# Fitting a Minibinder to a cAMP-Binding Protein

Our starting design was a 93-residue minibinder that laid its first and third helices against a cAMP-binding protein from an unclassified Buttiauxella. The structures and outcomes here were all model predictions, so experiments could tell a different story.

The target, possibly one domain of the full protein: MSKELLSGPSPSMIQVQATLDLVEKLSPHLKFEIVPPQSKFPYIIDDIPMCTVVRSGKIRVRRDIDEIVIASVPIPNIMGVGSLIPKNAGLYIETVSECSIASLTSEQVLKLIGQFDLWQLLSAHITKVANNVLVYSIIMTPPTAYEMIRFQLLALMDEDSDIRNDITAANYILQRTRLSRSSVMKILAELKKGEFIVMDEGRLIHINKLPHKY

The starting binder: MSERQKEIKIPVIAALVTTVIALIYQLYFRKKNGKNVDVKKAKKIIKELLSLIEDADSRLDSIDDDGDDEEFNKVVEEIFQEFIKALQKVSDI

Predicted starting complex, target first:
Amino acid sequence: MSKELLSGPSPSMIQVQATLDLVEKLSPHLKFEIVPPQSKFPYIIDDIPMCTVVRSGKIRVRRDIDEIVIASVPIPNIMGVGSLIPKNAGLYIETVSECSIASLTSEQVLKLIGQFDLWQLLSAHITKVANNVLVYSIIMTPPTAYEMIRFQLLALMDEDSDIRNDITAANYILQRTRLSRSSVMKILAELKKGEFIVMDEGRLIHINKLPHKY
Amino acid sequence: MSERQKEIKIPVIAALVTTVIALIYQLYFRKKNGKNVDVKKAKKIIKELLSLIEDADSRLDSIDDDGDDEEFNKVVEEIFQEFIKALQKVSDI
């Protein structure tokens, strides 16, 4: 990994072994269902915190008011338990592919955690989730259009290759920001011309070097 | 608490403390970015969360050295449920 690449944590880059272990140990006690793409799982239903355990497939986190993609999330994962998400934030999990999912209340998950002695794993998972929020909050000063695009290009390179090859860089950015298409296309064209990125028919192939400011 | 339970207490308390720290920074950057933040309500909710952590520490310490896992699990479940309920008040900020 090059020291010269500007890197900050990406929401899609962070996976903890405790999360994987927690999902593995909870899974035998949960009812998983096969769920088609474009299914929605809210974090809160009628003021009840929900927990969504995803064993396989691809998901993303979206905001219902403007449908902006907030995060792509590595799988397996458990979403919702210990969440800092306010009840009126309108966030939901959306399936991108066919997924294996178990959905239950946070209260139900906590009972299983106690029954199967998983408090250490839960605590490590929650600590990492909270640390991710903390890091994201620190680095997300009011970004310029370039900084927003830079962040999303780095996140796109962290996606699985089948996702990266199936979406243009411009569309990936537009789904995740409120930037205009013209602003996105202008900056991508400038980055391509400067050889900071390599694209093929609009798809991001490689990042050579992305400066902090352009 | 048993030795196993004492080993679990530390990461439980750490997770709660880390969550409050993350909340404080989230609210700080929300205000710095020009969003409306009711600072008075924010301070009240943060004090409530810190009080819940202090109470959690005390409740766990009062569990008998030979306490069974049923009592321990009940106390930890209650601690997390009370903390999650208090976190929902963040929407009022």
């Amino acid at each position: 990994m090059s020291k010269e690449l500007l890197s900050g944590p990406s929401p899609s880059m962070i996976q903890v072994q405790a999360t994987l272990d927690l999902v593995e140990k909870l899974s035998p006690h949960l009812k998983f269902e096969i769920v088609p793409p474009q299914s929605k799982f809210p974090y809160i239903i009628d003021d009840i915190p929900m927990c969504t355990v995803v064993r396989s497939g691809k998901i993303r986190v979206r905001r219902d008011i403007d449908e902006i993609v907030i995060a792509s999330v590595p799988i397996p994962n458990i979403m919702g338990v210990g969440s800092l998400i306010p009840k009126n934030a309108g966030l939901y999990i959306e399936t991108v592919s066919e997924c294996s999912i178990a959905s239950l209340t946070s209260e139900q998950v906590l009972k299983l955690i106690g029954q199967f002695d998983l408090w250490q794993l839960l605590s490590a998972h929650i600590t990492k989730v909270a640390n991710n929020v903390l890091v994201y909050s620190i680095i997300m000063t009011p970004p310029t259009a370039y900084e927003m695009i830079r962040f999303q290009l780095l996140a796109l390179m962290d996606e699985d290759s089948d996702i990266r090859n199936d979406i243009t860089a411009a569309n990936y950015i537009l789904q995740r920001t409120r930037l205009s298409r013209s602003s996105v296309m202008k900056i991508l064209a400038e980055l391509k011309k400067g050889e900071f990125i390599v694209m093929d028919e609009g798809r991001l192939i490689h990042i050579n070097k992305l400066p902090h400011k352009y | 608490m048993s030795e196993r339970q004492k080993e679990i207490k530390i990461p439980v308390i750490a997770a709660l403390v880390t969550t409050v720290i993350a909340l404080i920074y989230q609210l700080y950057f929300r205000k710095k970015n020009g969003k409306n933040v009711d600072v008075k309500k924010a301070k009240k909710i943060i004090k409530e969360l810190l009080s819940l952590i202090e109470d959690a520490d005390s409740r766990l310490d009062s569990i008998d050295d030979d306490g069974d896992d049923e009592e321990f699990n009940k106390v930890v479940e209650e601690i997390f449920q009370e903390f999650i309920k208090a976190l929902q008040k963040v929407s009022d900020i």

Let me walk you along the interface. Helix 1 followed a helical stretch of the target, with binder A15 against target S123 and I126, binder A22 against target A130, and binder Y25 against target L134. On helix 3, F80 nestled among the target's L110, W119, L122 and I126, while N73 hydrogen-bonded to the target's W119 and G114 backbone.

Each step made substitutions in the best binder so far, which I'll call the working design.

## 1. I84F

We began with I84F, which ranked higher and became the working design. The isoleucine, on helix 3, had only grazed target P49 and L110. Phenylalanine settled against target V81, G82, L110 and I126, so the larger ring probably filled a hydrophobic hollow that isoleucine had left partly empty.

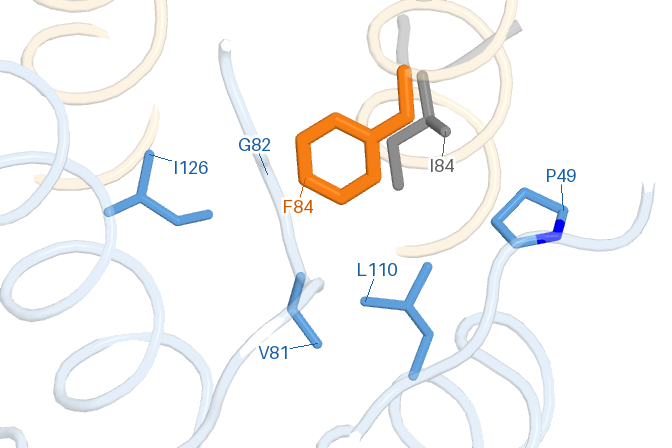
I84F is shown with the old side chain in gray, the new one in orange, and target P49, V81, G82, L110 and I126 in blue. Here and below, any dashes link polar atoms that lie close in one sampled model; the text counts only contacts that most of the models share.

## 2. V12T

V12T, on helix 1, ranked far lower and was dropped. Valine had brushed target S123, and threonine hydrogen-bonded to it. Elsewhere, though, binder T18 lost target T127, binder F29 lost target S137, and binder N73 lost its bond to the target backbone. The new hydrogen bond may have come at the expense of the wider fit.

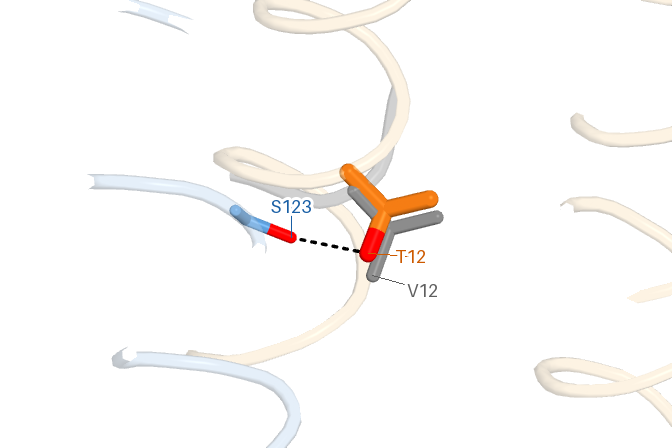
V12T is shown beside target S123.

## 3. V12I/E77K

With V12I/E77K, the binder ranked lower, so neither substitution stayed. Isoleucine touched target S123 as lightly as valine had. On helix 3, glutamate had rested against target W119, whereas lysine lay against target L110. Binder F84 lost its own contact with that leucine, and binder T18 lost target T127. A positive charge near target K111 may have been unwelcome, but we can't separate the two substitutions.

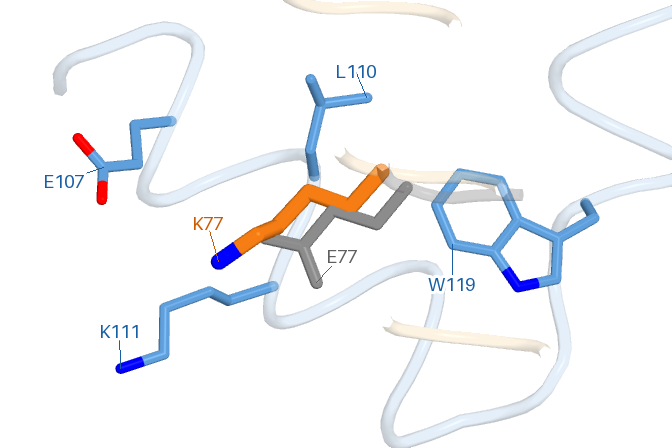
E77K is shown with target E107, L110, K111 and W119.

## 4. Q26L/V76R

Next came Q26L/V76R, which ranked far lower and was set aside. On helix 1, Q26 had skimmed target L84, V133 and S137, and on helix 3, V76 had leaned on target W119. The variant could not be placed reliably on the target. My guess is that a long, charged arginine fitted poorly where a compact valine had met the tryptophan, though the leucine may have contributed.

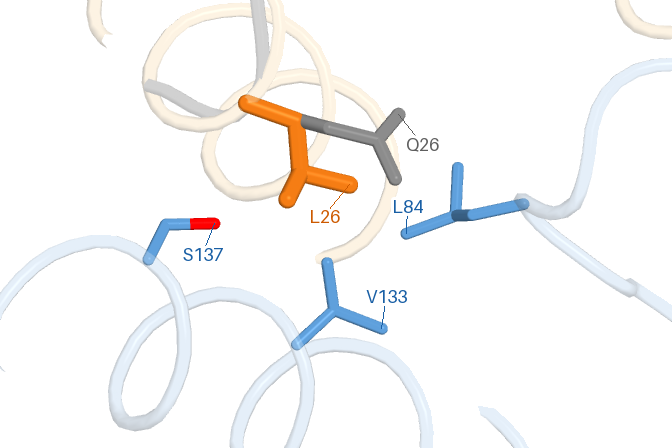
Q26L is shown near target L84, V133 and S137, with the variant laid onto the earlier design's pose.

## 5. A15N/V90Y

A15N/V90Y ranked far lower than the working design. Binder A15 had sat against target S123 and I126, and V90, near the end of helix 3, against target P86. No dependable arrangement emerged afterward. Both side chains grew, and asparagine brought a polar amide where a methyl group had sufficed, so crowding at either site was plausible.

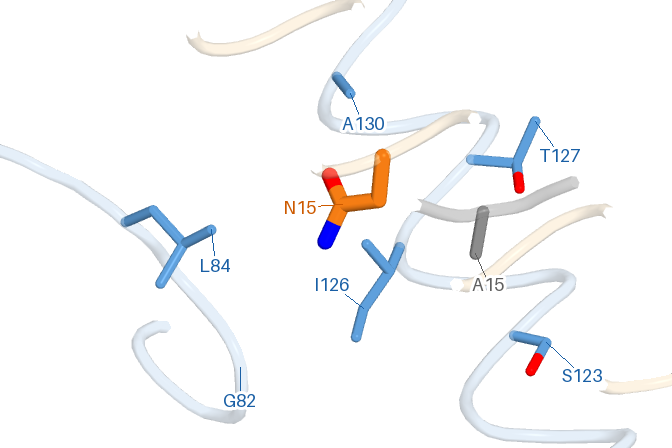
A15N is shown among target G82, L84, S123, I126, T127 and A130.

## 6. L23I/F84H

The pair L23I/F84H ranked far lower and was discarded. On helix 1, L23 had only brushed target L84, but binder F84 had occupied the hollow lined by target V81, G82, L110 and I126. The variant's placement was uncertain. Histidine is smaller and more polar than phenylalanine and probably suited that hollow less well, although it was never tested alone.

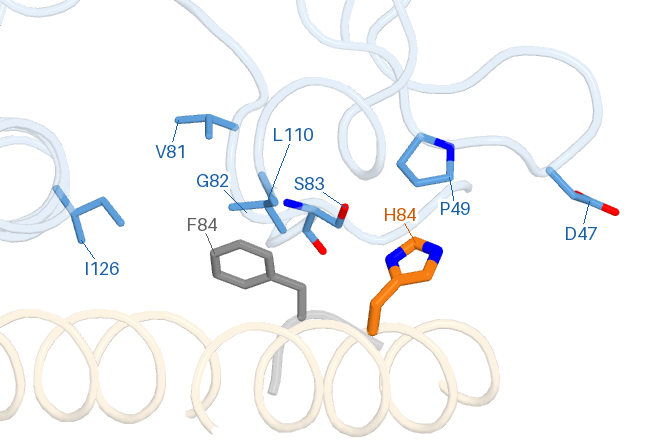
F84H is shown with nearby target residues, including V81, G82, L110 and I126.

## 7. F29P/L87I

F29P/L87I left the ranking about level, and the working design stood. Binder F29 had covered target S137, I138 and T141, while proline held no lasting contact. On helix 3, isoleucine kept the leucine's contact with target L84, though binder F84 slipped away from target V81 and I126. Given those losses, and proline's tendency to disrupt helices, the contacts did not explain the tie.

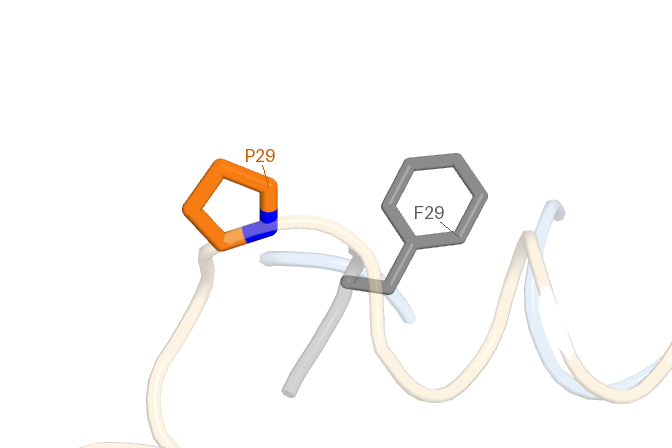
F29P is shown with the old binder laid onto the new pose and no target residue close enough to draw.

## 8. F72Y

F72Y, on helix 3, ranked lower and was not kept. Phenylalanine had made glancing contact with target W119. Tyrosine found no consistent partner, and binder F84 lost target V81. The added hydroxyl may have nudged the helix while gaining nothing at the interface.

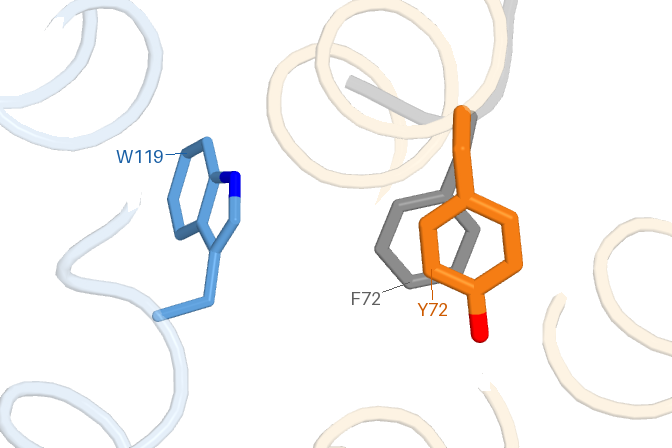
F72Y is shown beside target W119.

## 9. F72L

At the same position, F72L ranked about the same, so phenylalanine stayed. Leucine also gave up the light touch on target W119, but no other contact was lost. This suggested that the touch mattered little, and that tyrosine's trouble lay in its extra size or polarity.

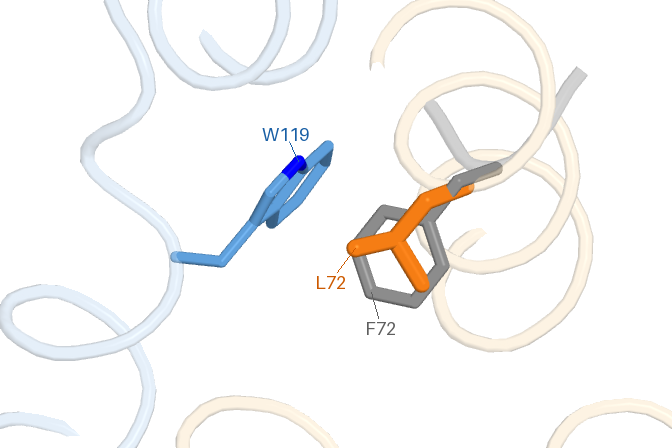
F72L is shown next to target W119.

## 10. F29L/R30V

F29L/R30V roughly tied with the working design and was not adopted. Leucine still reached target S137 and T141, though no longer I138, and valine gave up the arginine's faint contact with target P86. Meanwhile, binder Y25 picked up target S137. As in step 7, this end of helix 1 seemed forgiving.

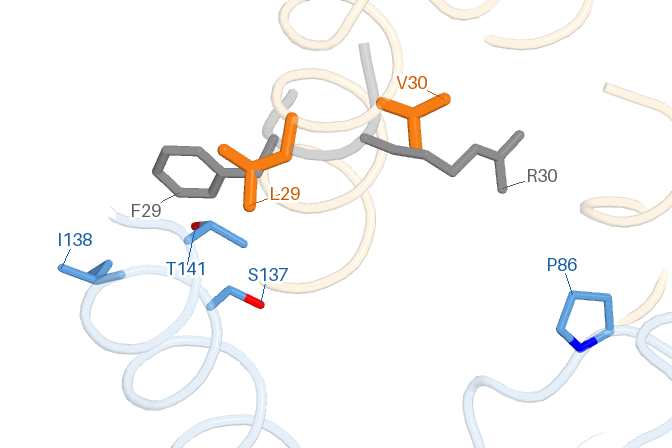
F29L/R30V is shown with target P86, S137, I138 and T141.

## 11. F29Q/E77Y

F29Q/E77Y ranked higher, and both substitutions were carried forward. Glutamine only skimmed target S137 and T141, where phenylalanine had sat closely. Tyrosine kept the glutamate's contact with target W119, spread across target L110 and K111, and hydrogen-bonded to target E107. Binder I21 gained target L134, while binder T18 and N73 stopped packing against target T127 and G114, respectively.

I suspect the tyrosine helped, since a ring tipped with a hydroxyl suits a greasy patch with a polar rim, but no variant isolated it.

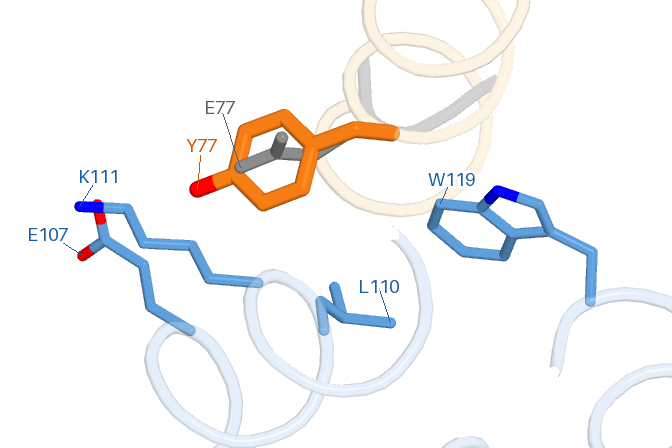
E77Y is shown among target E107, L110, K111 and W119.

## 12. Y25I/N73D

With Y25I/N73D, the design ranked far lower, and we left it behind. Isoleucine kept target L134 and S137 but fell short of I138. Aspartate lost the asparagine's hydrogen bonds to target W119 and the G114 backbone, leaving only slight contact with the tryptophan. Unlike asparagine, a charged aspartate side chain cannot donate a hydrogen bond, which may explain part of the drop. A new backbone hydrogen bond between binder E7 and target Q120 evidently did not compensate.

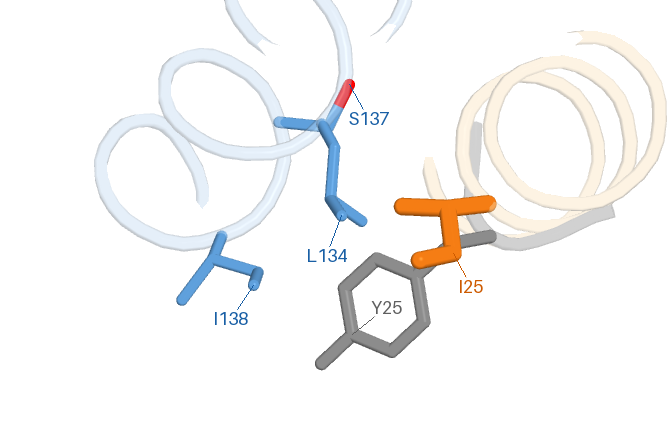
Y25I is shown with target L134, S137 and I138.

## 13. V12H/A15S

V12H/A15S ranked far lower and went no further. Both helix 1 residues had faced target S123, with the alanine also resting on target I126, and the variant had no trustworthy placement. Both replacements were larger and more polar. Together with steps 2, 3 and 5, this suggested a close approach that favored small, nonpolar side chains.

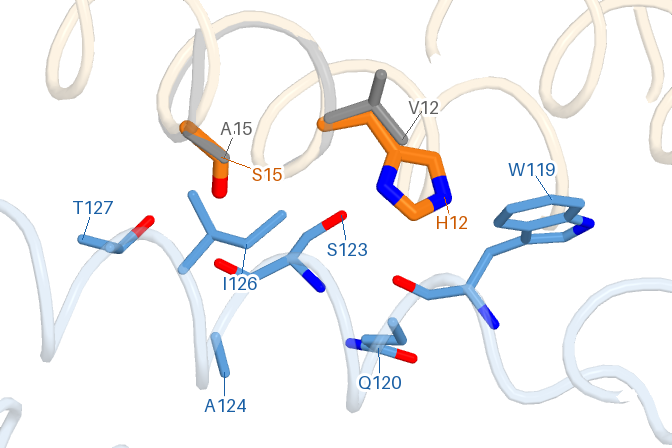
V12H/A15S is shown near target Q120, S123, I126 and T127, with the variant laid onto the earlier design's pose.

## 14. V76L/F80Q

Back on helix 3, V76L/F80Q ranked far lower and was rejected. Both original residues had pressed against target W119, and the phenylalanine had also met target L110, L122 and I126. Where the variant sat was unclear. Putting a polar amide into that hydrophobic pocket was probably costly, although the bulkier leucine could have played a part.

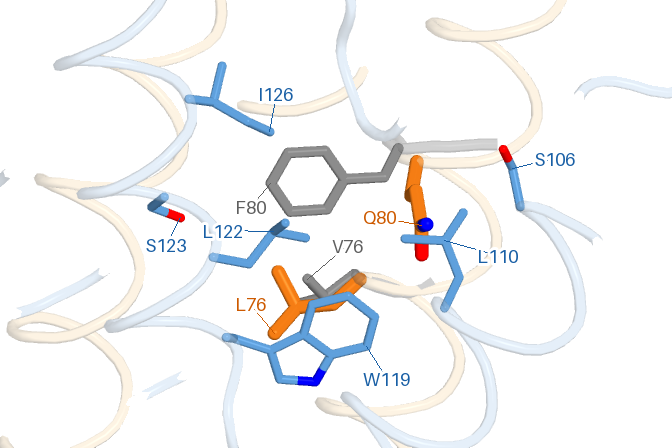
V76L/F80Q is shown near target L110, W119, L122 and I126, with the variant laid onto the earlier design's pose.

## 15. A14L

After A14L, the ranking was essentially unchanged, so alanine remained. On helix 1, leucine lay against target T127, which alanine had scarcely reached, and binder T18 regained that threonine too. A close approach of like charges, binder K35 and target R178, also disappeared. All of that looked favorable, so the contacts left the tie unexplained.

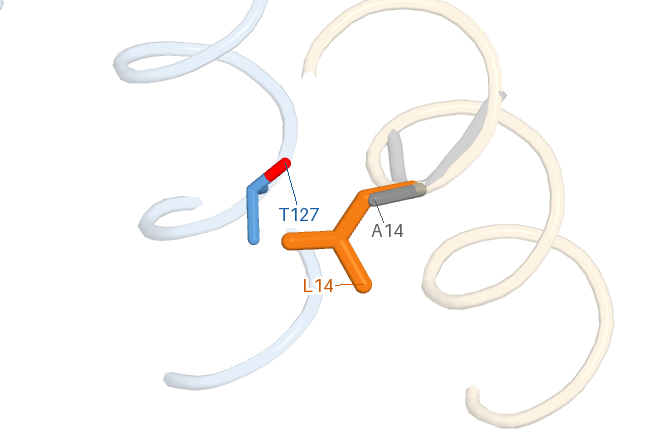
A14L is shown beside target T127.

## 16. T18Q/A22F

T18Q/A22F ranked far lower, leaving the working design as it was. Both helix 1 residues had rested on target A130, the alanine on V133 as well. Now the binder shifted, with glutamine meeting target T127 and phenylalanine meeting target N131 and V135. Other new contacts formed, but binder A15, T19 and I21 lost target I126, L84 and L134, respectively. The extra bulk probably pushed the helix out of its seat.

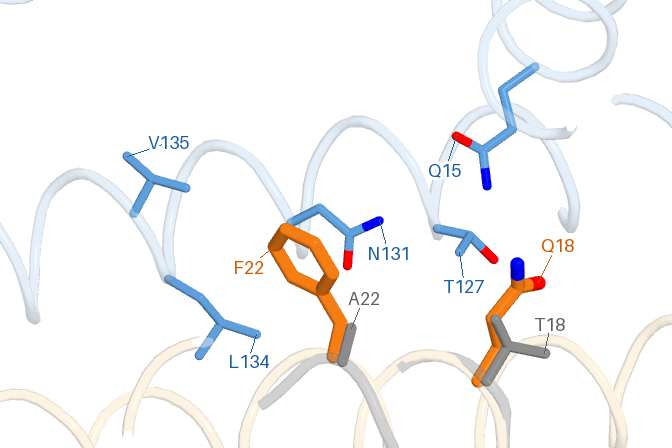
T18Q/A22F is shown near target T127, N131, L134 and V135, with the old binder laid onto the new pose.

## 17. P11Y/F80Y

P11Y/F80Y ranked higher, and both substitutions were kept. On helix 1, proline had hardly reached target Q120 and S123, whereas tyrosine lay against target Q120 and A124. Removing proline may also have steadied the helix. Binder Y80 preserved the ring's contacts with target L110, W119, L122 and I126, and added a hydrogen bond to target S123. Either substitution, or both, could have supplied the gain.

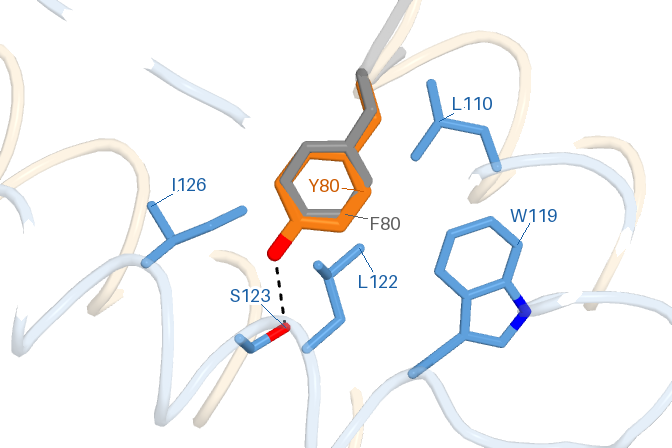
F80Y is shown among target L110, W119, L122, S123 and I126.

## What this target wanted

The best design combined P11Y/F29Q/E77Y/F80Y/I84F. It ranked far higher than the start, and its interface was predicted with confidence.

Its sequence: MSERQKEIKIYVIAALVTTVIALIYQLYQRKKNGKNVDVKKAKKIIKELLSLIEDADSRLDSIDDDGDDEEFNKVVYEIYQEFFKALQKVSDI

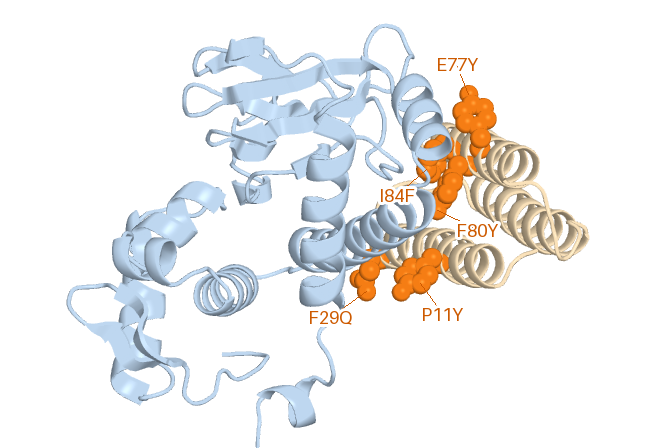
The final complex is shown with the target in pale blue, the binder in pale orange, and side chains that differ from the start as orange spheres.

So what should you take home? On binder helix 3, the predictions favored aromatic rings over the hydrophobic surface around target L110, W119 and I126. Binder F84 filled a hollow, while Y77 and Y80 combined packing with hydrogen bonds to target E107 and S123. Beside them, the favored designs kept a compact valine at 76 and a hydrogen-bonding asparagine at 73.

On binder helix 1, they favored small side chains at 12, 15, 18 and 22, flanked by tyrosines at 11 and 25, while 14, 29 and 30 tolerated change. Many substitutions came in pairs, so individual blame remained tentative. Still, the predictions argued against added bulk or polarity along that close-fitting face, against tyrosine at 72, against charge at 73 or 76, and against trading the rings at 80 and 84 for smaller, more polar side chains.